Side-chain variants of a minibinder against an iron-only hydrogenase system regulator

A serine sits among the exposed leucines, isoleucines and valines on the strands of this Bacillota protein, offering a hydroxyl in an otherwise greasy patch. A 91-residue helical minibinder lies across that patch and meets the serine with a histidine.

Target sequence: MTVCSGYAFLAYPFFGIGRYHMQTRIAVIGIIVENKDSVESVNGLLHQYGQYIIGRLGLPYEKKKVNIISVVVDAPQDIISALSGKLGRLQGINSKALYSNIGS

Starting binder: GSISPQEIQDARDIFEFIIEADDKYFGDEDFSLEALNRAIEFHALVIIRLFILAGASKEAIEELADELAELLEEYGYSPDEFREAVEELLQ

Structure prediction before any mutation:
Amino acid sequence: MTVCSGYAFLAYPFFGIGRYHMQTRIAVIGIIVENKDSVESVNGLLHQYGQYIIGRLGLPYEKKKVNIISVVVDAPQDIISALSGKLGRLQGINSKALYSNIGS
Amino acid sequence: GSISPQEIQDARDIFEFIIEADDKYFGDEDFSLEALNRAIEFHALVIIRLFILAGASKEAIEELADELAELLEEYGYSPDEFREAVEELLQ
Repeated sequence: MTVCSGYAFLAYPFFGIGRYHMQTRIAVIGIIVENKDSVESVNGLLHQYGQYIIGRLGLPYEKKKVNIISVVVDAPQDIISALSGKLGRLQGINSKALYSNIGS
Repeated sequence: GSISPQEIQDARDIFEFIIEADDKYFGDEDFSLEALNRAIEFHALVIIRLFILAGASKEAIEELADELAELLEEYGYSPDEFREAVEELLQ
């Protein structure tokens, strides 16, 4: 706590248990953007989580007012869940996540 | 590593989710079928890359690719360029 590298400095250095907390998963999130007014919000979320995104493909259906985006995420489960949840709260967004259990 | 039957089903489910959105919003448009086919195949390749990165064996990737190619065909899309791209990824 005291030596609080990051927050709660204690947590990082002291536990060996940090290795388990840093286990990551790889997932694909498919994102259907049906409302162009939400595109900025989706891009903002993907930017916010950018450190975890190792691949992104978006196709320009903008003149049709639909974007289909696939992102590959390498992150702790809690982070993937948070991103998916935040995407699901956006208006006009449908998303679905695919996880792999290989290697986890 | 192998890909479990549940993982294959989940992969089919997300790919179908993408194809159905494409069909729903662009199926009646004067849009190049080849352009739609290519767009959809790129998303299938993202799914393939997930399992490659996760360490799936070549044989498991080939099985998954066959499943996704069947979905392409079910929706009237050609799987040929997708299959070719998968072969290149596995070399």

The serine is the target's S70, and its partner is H43 on the binder's second helix. The first helix runs from the target's L98, past I32, to Y61, where a binder loop turns back. All structures here are predicted, and designs are ranked by a computational score, not by experiment. Each variant is made from the best design so far and compared with it.

We begin with A11E in the first helix, where alanine packed on the target's L98. The glutamate variant had no confident pose and ranked worse. Probably a charged group is hard to accommodate against a leucine, where it would shed water without finding a partner.

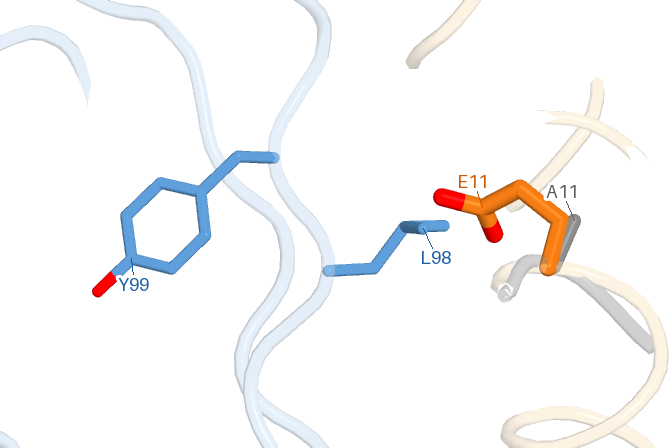
A11E laid onto the earlier pose; in all close-ups the old side chain is gray, the new one orange and target residues blue. Each close-up shows one of several predicted models, with close polar atoms joined by dashes; the discussion ignores those that don't recur across predictions.

F17Q replaces a ring that lay across the target's I32, N94, S95 and K96. With glutamine the binder could not be placed reliably, and it ranked worse. A flexible polar amide is presumably a poor substitute for a broad, flat surface covering neighboring strands.

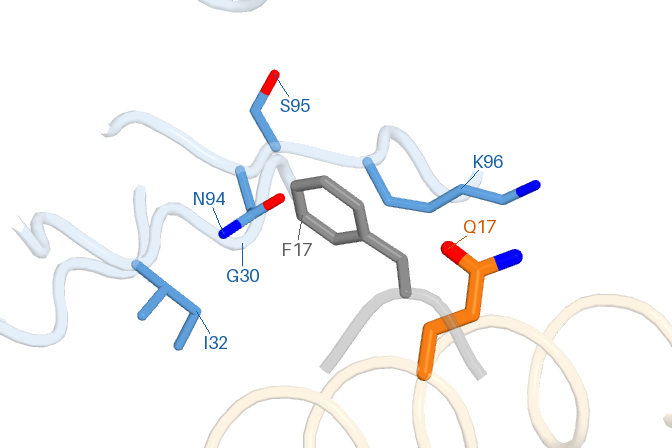
F17Q with target G30, I32, N94, S95 and K96.

I3A and I47Y came together. I3 only grazed the target's I102, while I47, in the second helix, rested on L98. The predicted complex was uncertain, and the pair ranked worse. Tyrosine may crowd L98, although neither edit was tried alone.

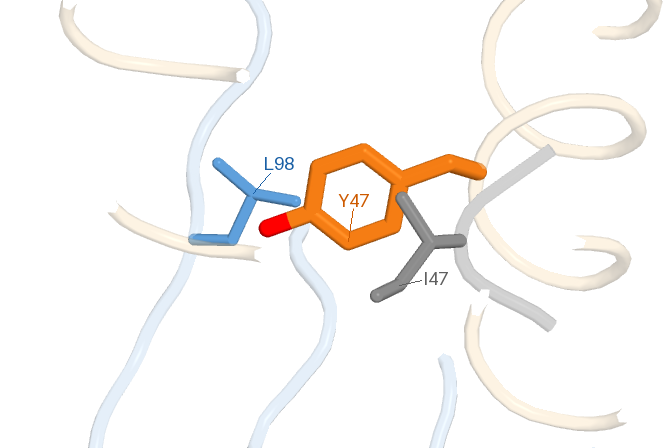
I47Y laid onto the earlier pose, beside target L98.

A11Y exchanges the methyl group facing the target's L98 for an aromatic ring. No dependable pose emerged, and the design ranked worse. Since a neutral side chain and a charged one both ranked below alanine, lack of room is the simplest shared explanation.

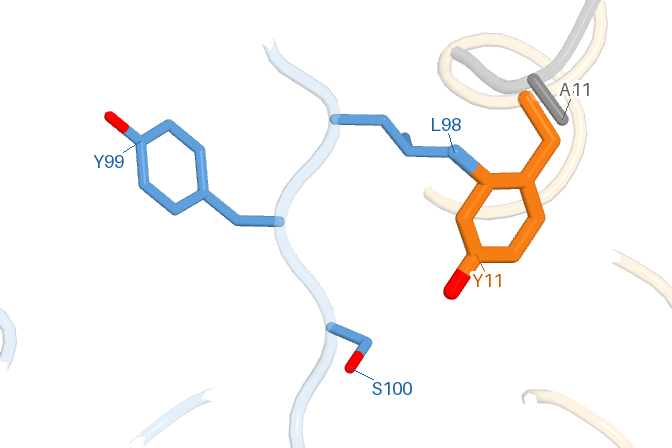
A11Y with target L98, Y99 and S100.

D22I changes a first-helix aspartate that barely reached the target's I68. Isoleucine packed on both L59 and I68. Nearby, binder F26 picked up the target's P60, and binder D28 settled against Y61 with a hydrogen bond. The design ranked far better and became the running best. The likely reason is that a hydrocarbon now covers a hydrophobic spot where a carboxylate had nothing to pair with.

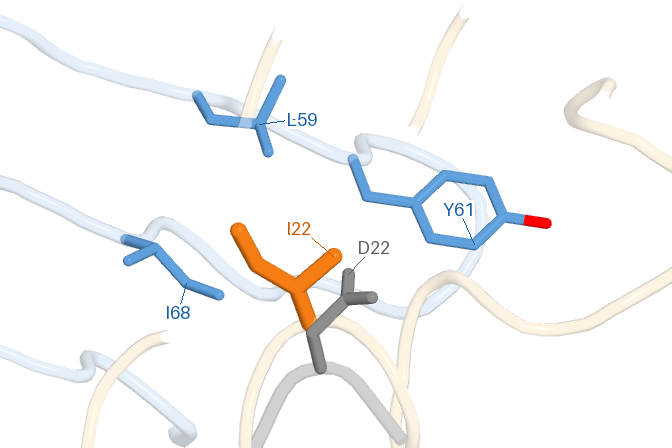
D22I with target L59, Y61 and I68.

A11L and F31W enlarge both the alanine on the target's L98 and a loop phenylalanine on its Y61. The pose was too uncertain to assign contacts, and the variant ranked far worse. Crowding at position 11 would fit the earlier substitutions there, but the tryptophan may also contribute.

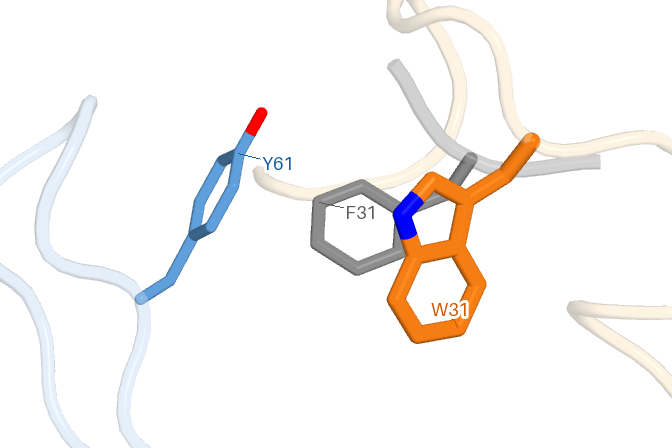
F31W beside target Y61.

F26Y was paired with L50A. F26 lay against the target's L59, P60, Y61 and I68, and L50 against I26, A27, V28, L98 and S100. Tyrosine kept Y61 and I68 and hydrogen-bonded to the L59 backbone, while alanine touched only V72. Binder A54 reached the target's I26, but binder D28 let go of Y61. The ranking was about the same, so the best stood. Gains and losses may have cancelled.

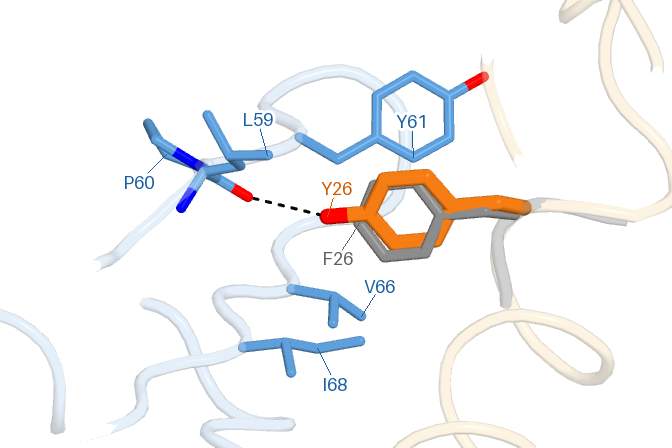
F26Y with target L59, P60, Y61, V66 and I68.

H43L removes the histidine that packed on the target's L57 and I68 and hydrogen-bonded to S70. Leucine scarcely touched the serine, and binder I22 and D28 lost the target's I68 and Y61, respectively. The design ranked far worse. Histidine seems to suit this spot because its ring can pack while satisfying the hydroxyl, which leucine cannot do.

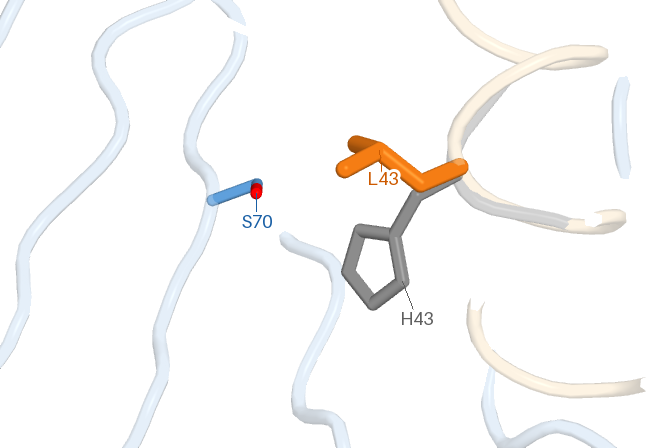
H43L near target S70, with the old binder laid onto the new pose.

F26D and F42Y alter the ring on the target's L59, P60, Y61 and I68 and another that by now just brushed L57. Aspartate made no steady contact, tyrosine packed on L57, and the target's E34 traded binder Y25 for a salt bridge with binder K24. The pair ranked worse. Uncovering the hydrophobic patch beneath position 26 is a plausible cause, though the edits cannot be separated.

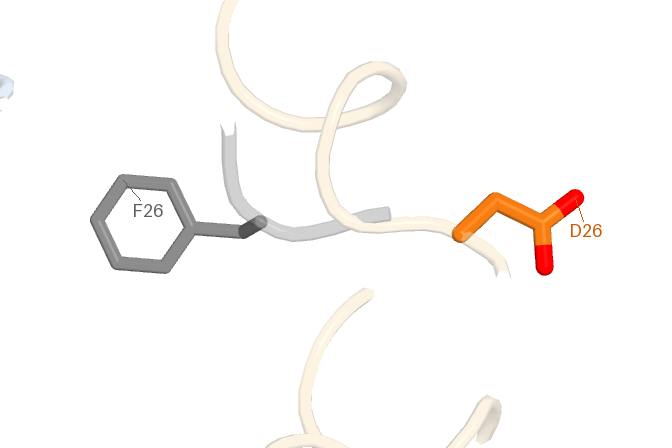
F26D, with the old binder laid onto the new pose and no target residue close enough to draw.

A21W puts a bulky ring where alanine sat on the target's I32. Tryptophan kept I32 and extended to E34 and N94, while binder F17 lost the target's G30 and binder D28 stopped packing on Y61. It ranked far worse. The indole may act as a wedge, touching more itself while disturbing the fit around it.

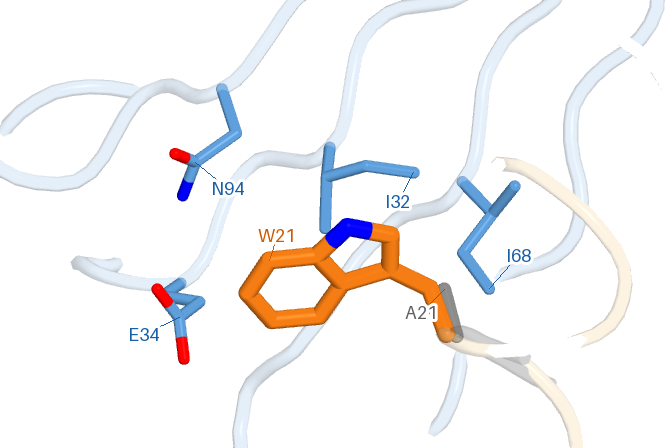
A21W with target I32, E34, I68 and N94.

I14L swaps isomers at a position resting on the target's V28, K96 and L98. Leucine touched the same residues, and the design ranked better, becoming the new reference. The contacts do not explain this; leucine's greater ease in a helix is one possibility.

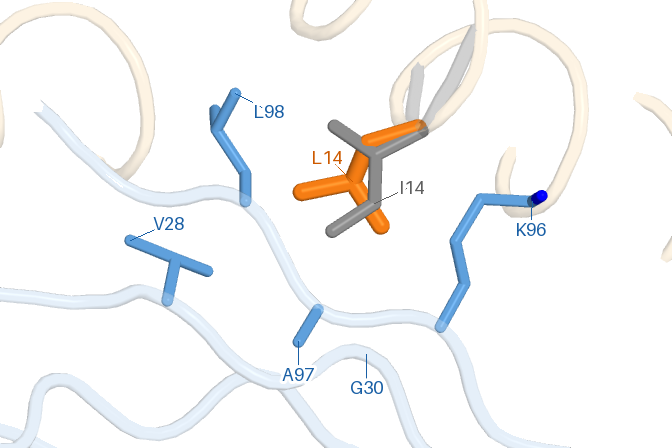
I14L with target V28, G30, K96, A97 and L98.

G55F adds a ring to a loop position that barely met the target's I102. Phenylalanine found no lasting contact, and the variant ranked about the same, leaving the best unchanged. This position probably lies too far outside the interface for the ring to matter.

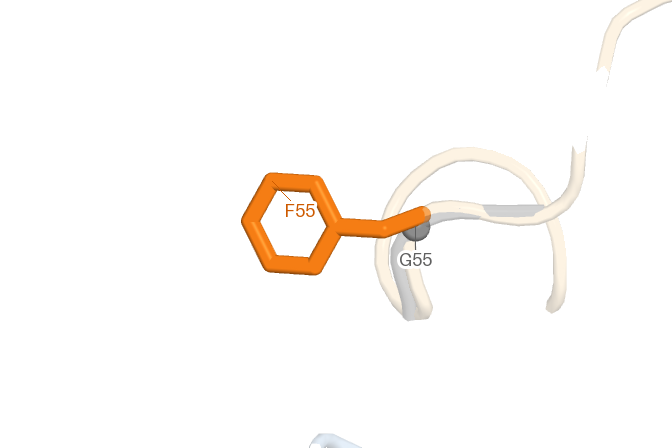
G55F, with no target residue close enough to draw.

Y25F came with H43T. Y25 packed on the target's E34 and V66, hydrogen-bonding to E34 and, through backbone, to K64; H43 engaged L57, I68 and S70. Phenylalanine kept the packing without those bonds, and threonine had no steady partner. The design ranked far worse. Losing the histidine could be enough, judging from H43L, so the worth of the tyrosine hydroxyl remains open.

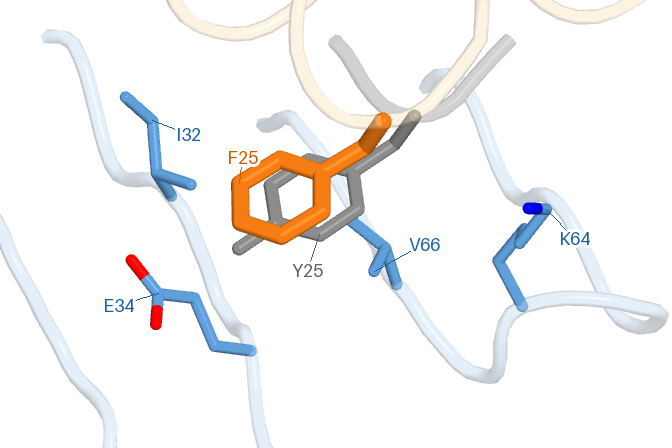
Y25F with target I32, E34, K64 and V66.

S2E and E7Y lie near the binder's amino terminus, where S2 skimmed the target's I102 and E7 hydrogen-bonded to the N101 backbone. The new glutamate made no stable contact. Tyrosine packed along L98, Y99 and S100 and bonded to the Y99 backbone, while binder A11, I47 and F51 all lost L98. The pair ranked far worse. The ring may have displaced the packing around that leucine, though an effect of S2E cannot be excluded.

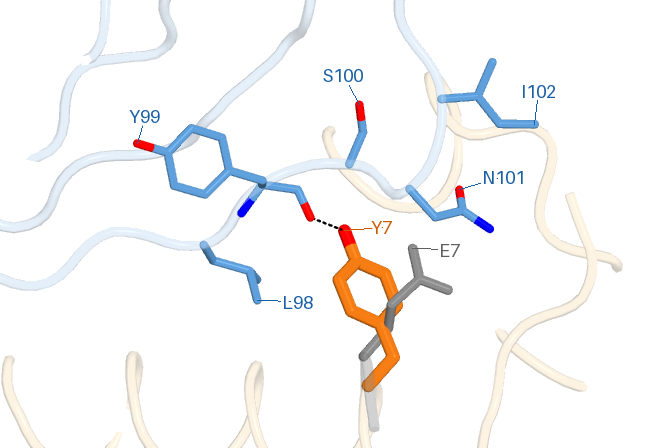
E7Y with target residues L98 through I102.

H43L was next combined with A54K, changing the histidine on the target's L57, I68 and S70 and an alanine lightly touching I26, S100 and I102. Leucine hardly reached S70, lysine packed on S100 and I102, and binder V46 came away from L57 and S70. This ranked far worse. It resembles H43L alone, suggesting that the lysine's packing cannot make up for the missing histidine.

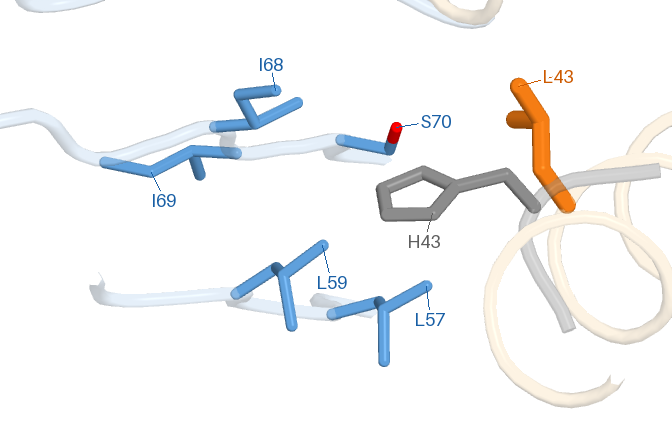
H43L with target L57, L59, I68, I69 and S70.

L50I and F82L change the leucine covering the target's I26, A27, V28, L98 and S100 and a fourth-helix residue with no steady target contact. Isoleucine kept I26, V28 and L98, added V72 and dropped A27 and S100; position 82 remained uninvolved. The variant ranked worse. Either a poorer fit at 50 or altered packing within the binder could be responsible.

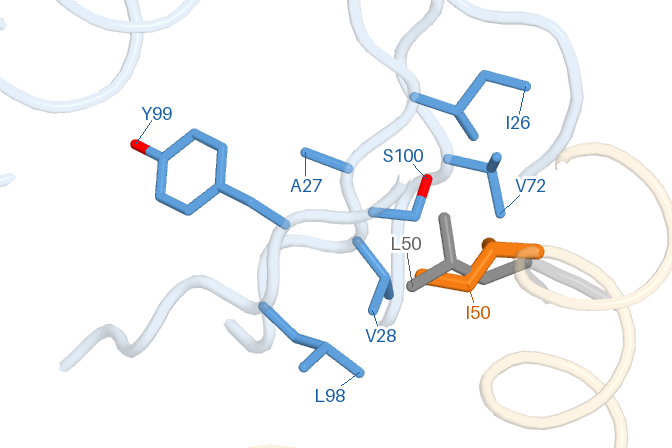
L50I with target I26, A27, V28, V72, L98, Y99 and S100.

L14N and F17N put amides on successive turns of the first helix. L14 had covered the target's V28, K96 and L98, and F17 its G30, I32 and N94 through K96. The prediction gave no trustworthy placement, and the design ranked far worse. Much as with F17Q, polar groups probably cannot replace this nonpolar ridge, and asparagine is also a poor helix former.

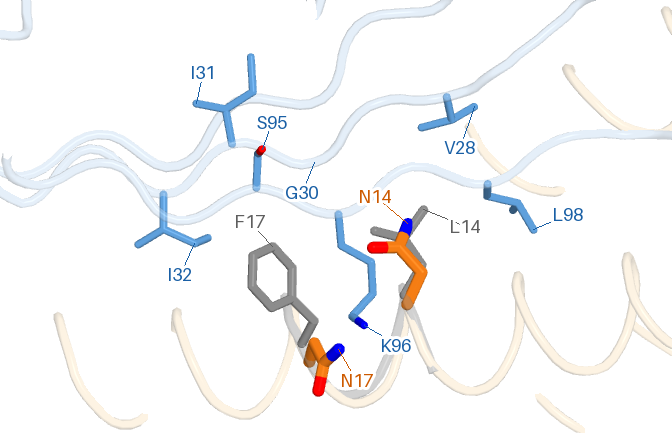
F17N and L14N laid onto the earlier pose, with target V28, G30, I31, I32, S95, K96 and L98.

L50I was then made alone, again replacing the leucine on the target's I26, A27, V28, L98 and S100. Isoleucine exchanged S100 for V72, and binder F42 lost the target's L57. The design ranked worse, so this edit lowers the rank without F82L. With the contacts so similar, branching next to the backbone may be what sits awkwardly in this helix.

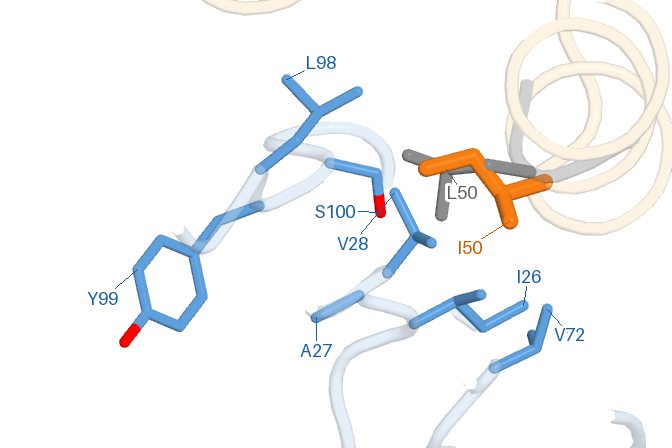
L50I with target I26 through V28, V72 and L98 through S100.

G1S and L50A change the terminal glycine, which barely touched the target's I102, and that same broadly packed leucine. Serine packed on I102 and alanine on V72 alone. Binder A54 gained the target's I26, while binder F42 and V46 lost L57 and V28, respectively. The design ranked better and took the lead. A small, helix-friendly residue may let this end of the helix settle, as A54 reached I26 in both L50A variants. The earlier one only tied, however, and neither edit here can be credited alone.

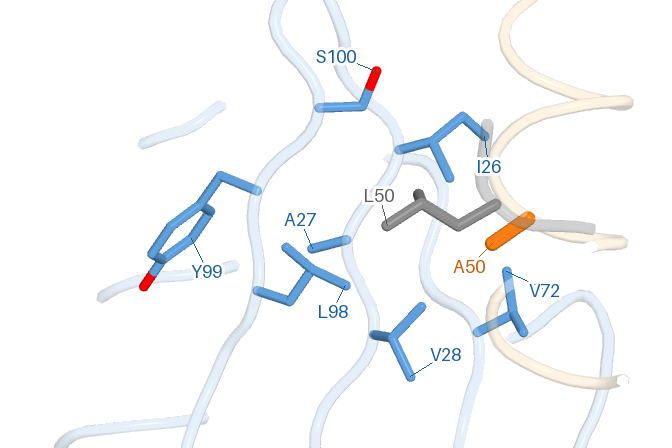
L50A with target I26, A27, V28, V72, L98, Y99 and S100.

That variant is the best overall. It carries G1S, I14L, D22I and L50A, has a confidently predicted interface and ranks far better than the start.

Final binder: SSISPQEIQDARDLFEFIIEAIDKYFGDEDFSLEALNRAIEFHALVIIRAFILAGASKEAIEELADELAELLEEYGYSPDEFREAVEELLQ

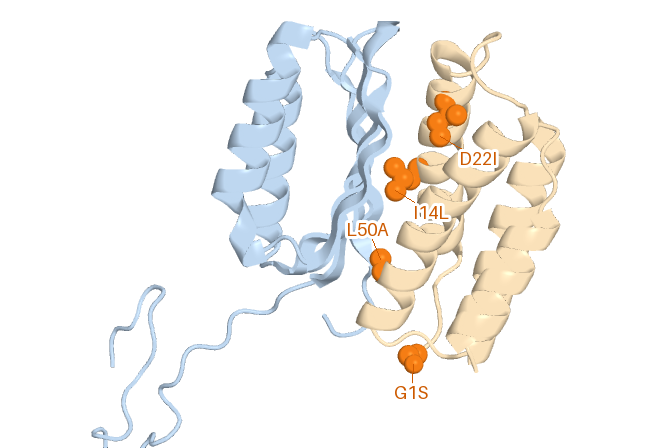
The whole final complex, with the target pale blue, the binder pale orange and side chains that differ from the start as orange spheres.

Against this target, the predictions favor a nonpolar helical face with a few well-placed polar groups. On the binder's first helix that means leucine at 14 over the target's V28 and L98, phenylalanine at 17 across I32 and its neighboring strand, isoleucine at 22 on L59 and I68, and probably an aromatic ring at 26 beside Y61. Binder positions 11 and 21 ranked best as alanine, apparently because the helix passes close to the target there.

Among the polar contacts, binder H43 on the target's S70 has the clearest support, since every variant without it ranked far worse. The best design also keeps binder E7 on the N101 backbone, Y25 on E34, and the loop aspartates D28 and D30 paired with the target's K64 and K63, though none was tested singly. At binder position 50, alanine or leucine is compatible with a high rank and isoleucine is disfavored. The things to avoid are charges or amides on the hydrophobic patches and bulky additions around the target's L98 and I32, where a side chain can touch more of the target while the design ranks lower.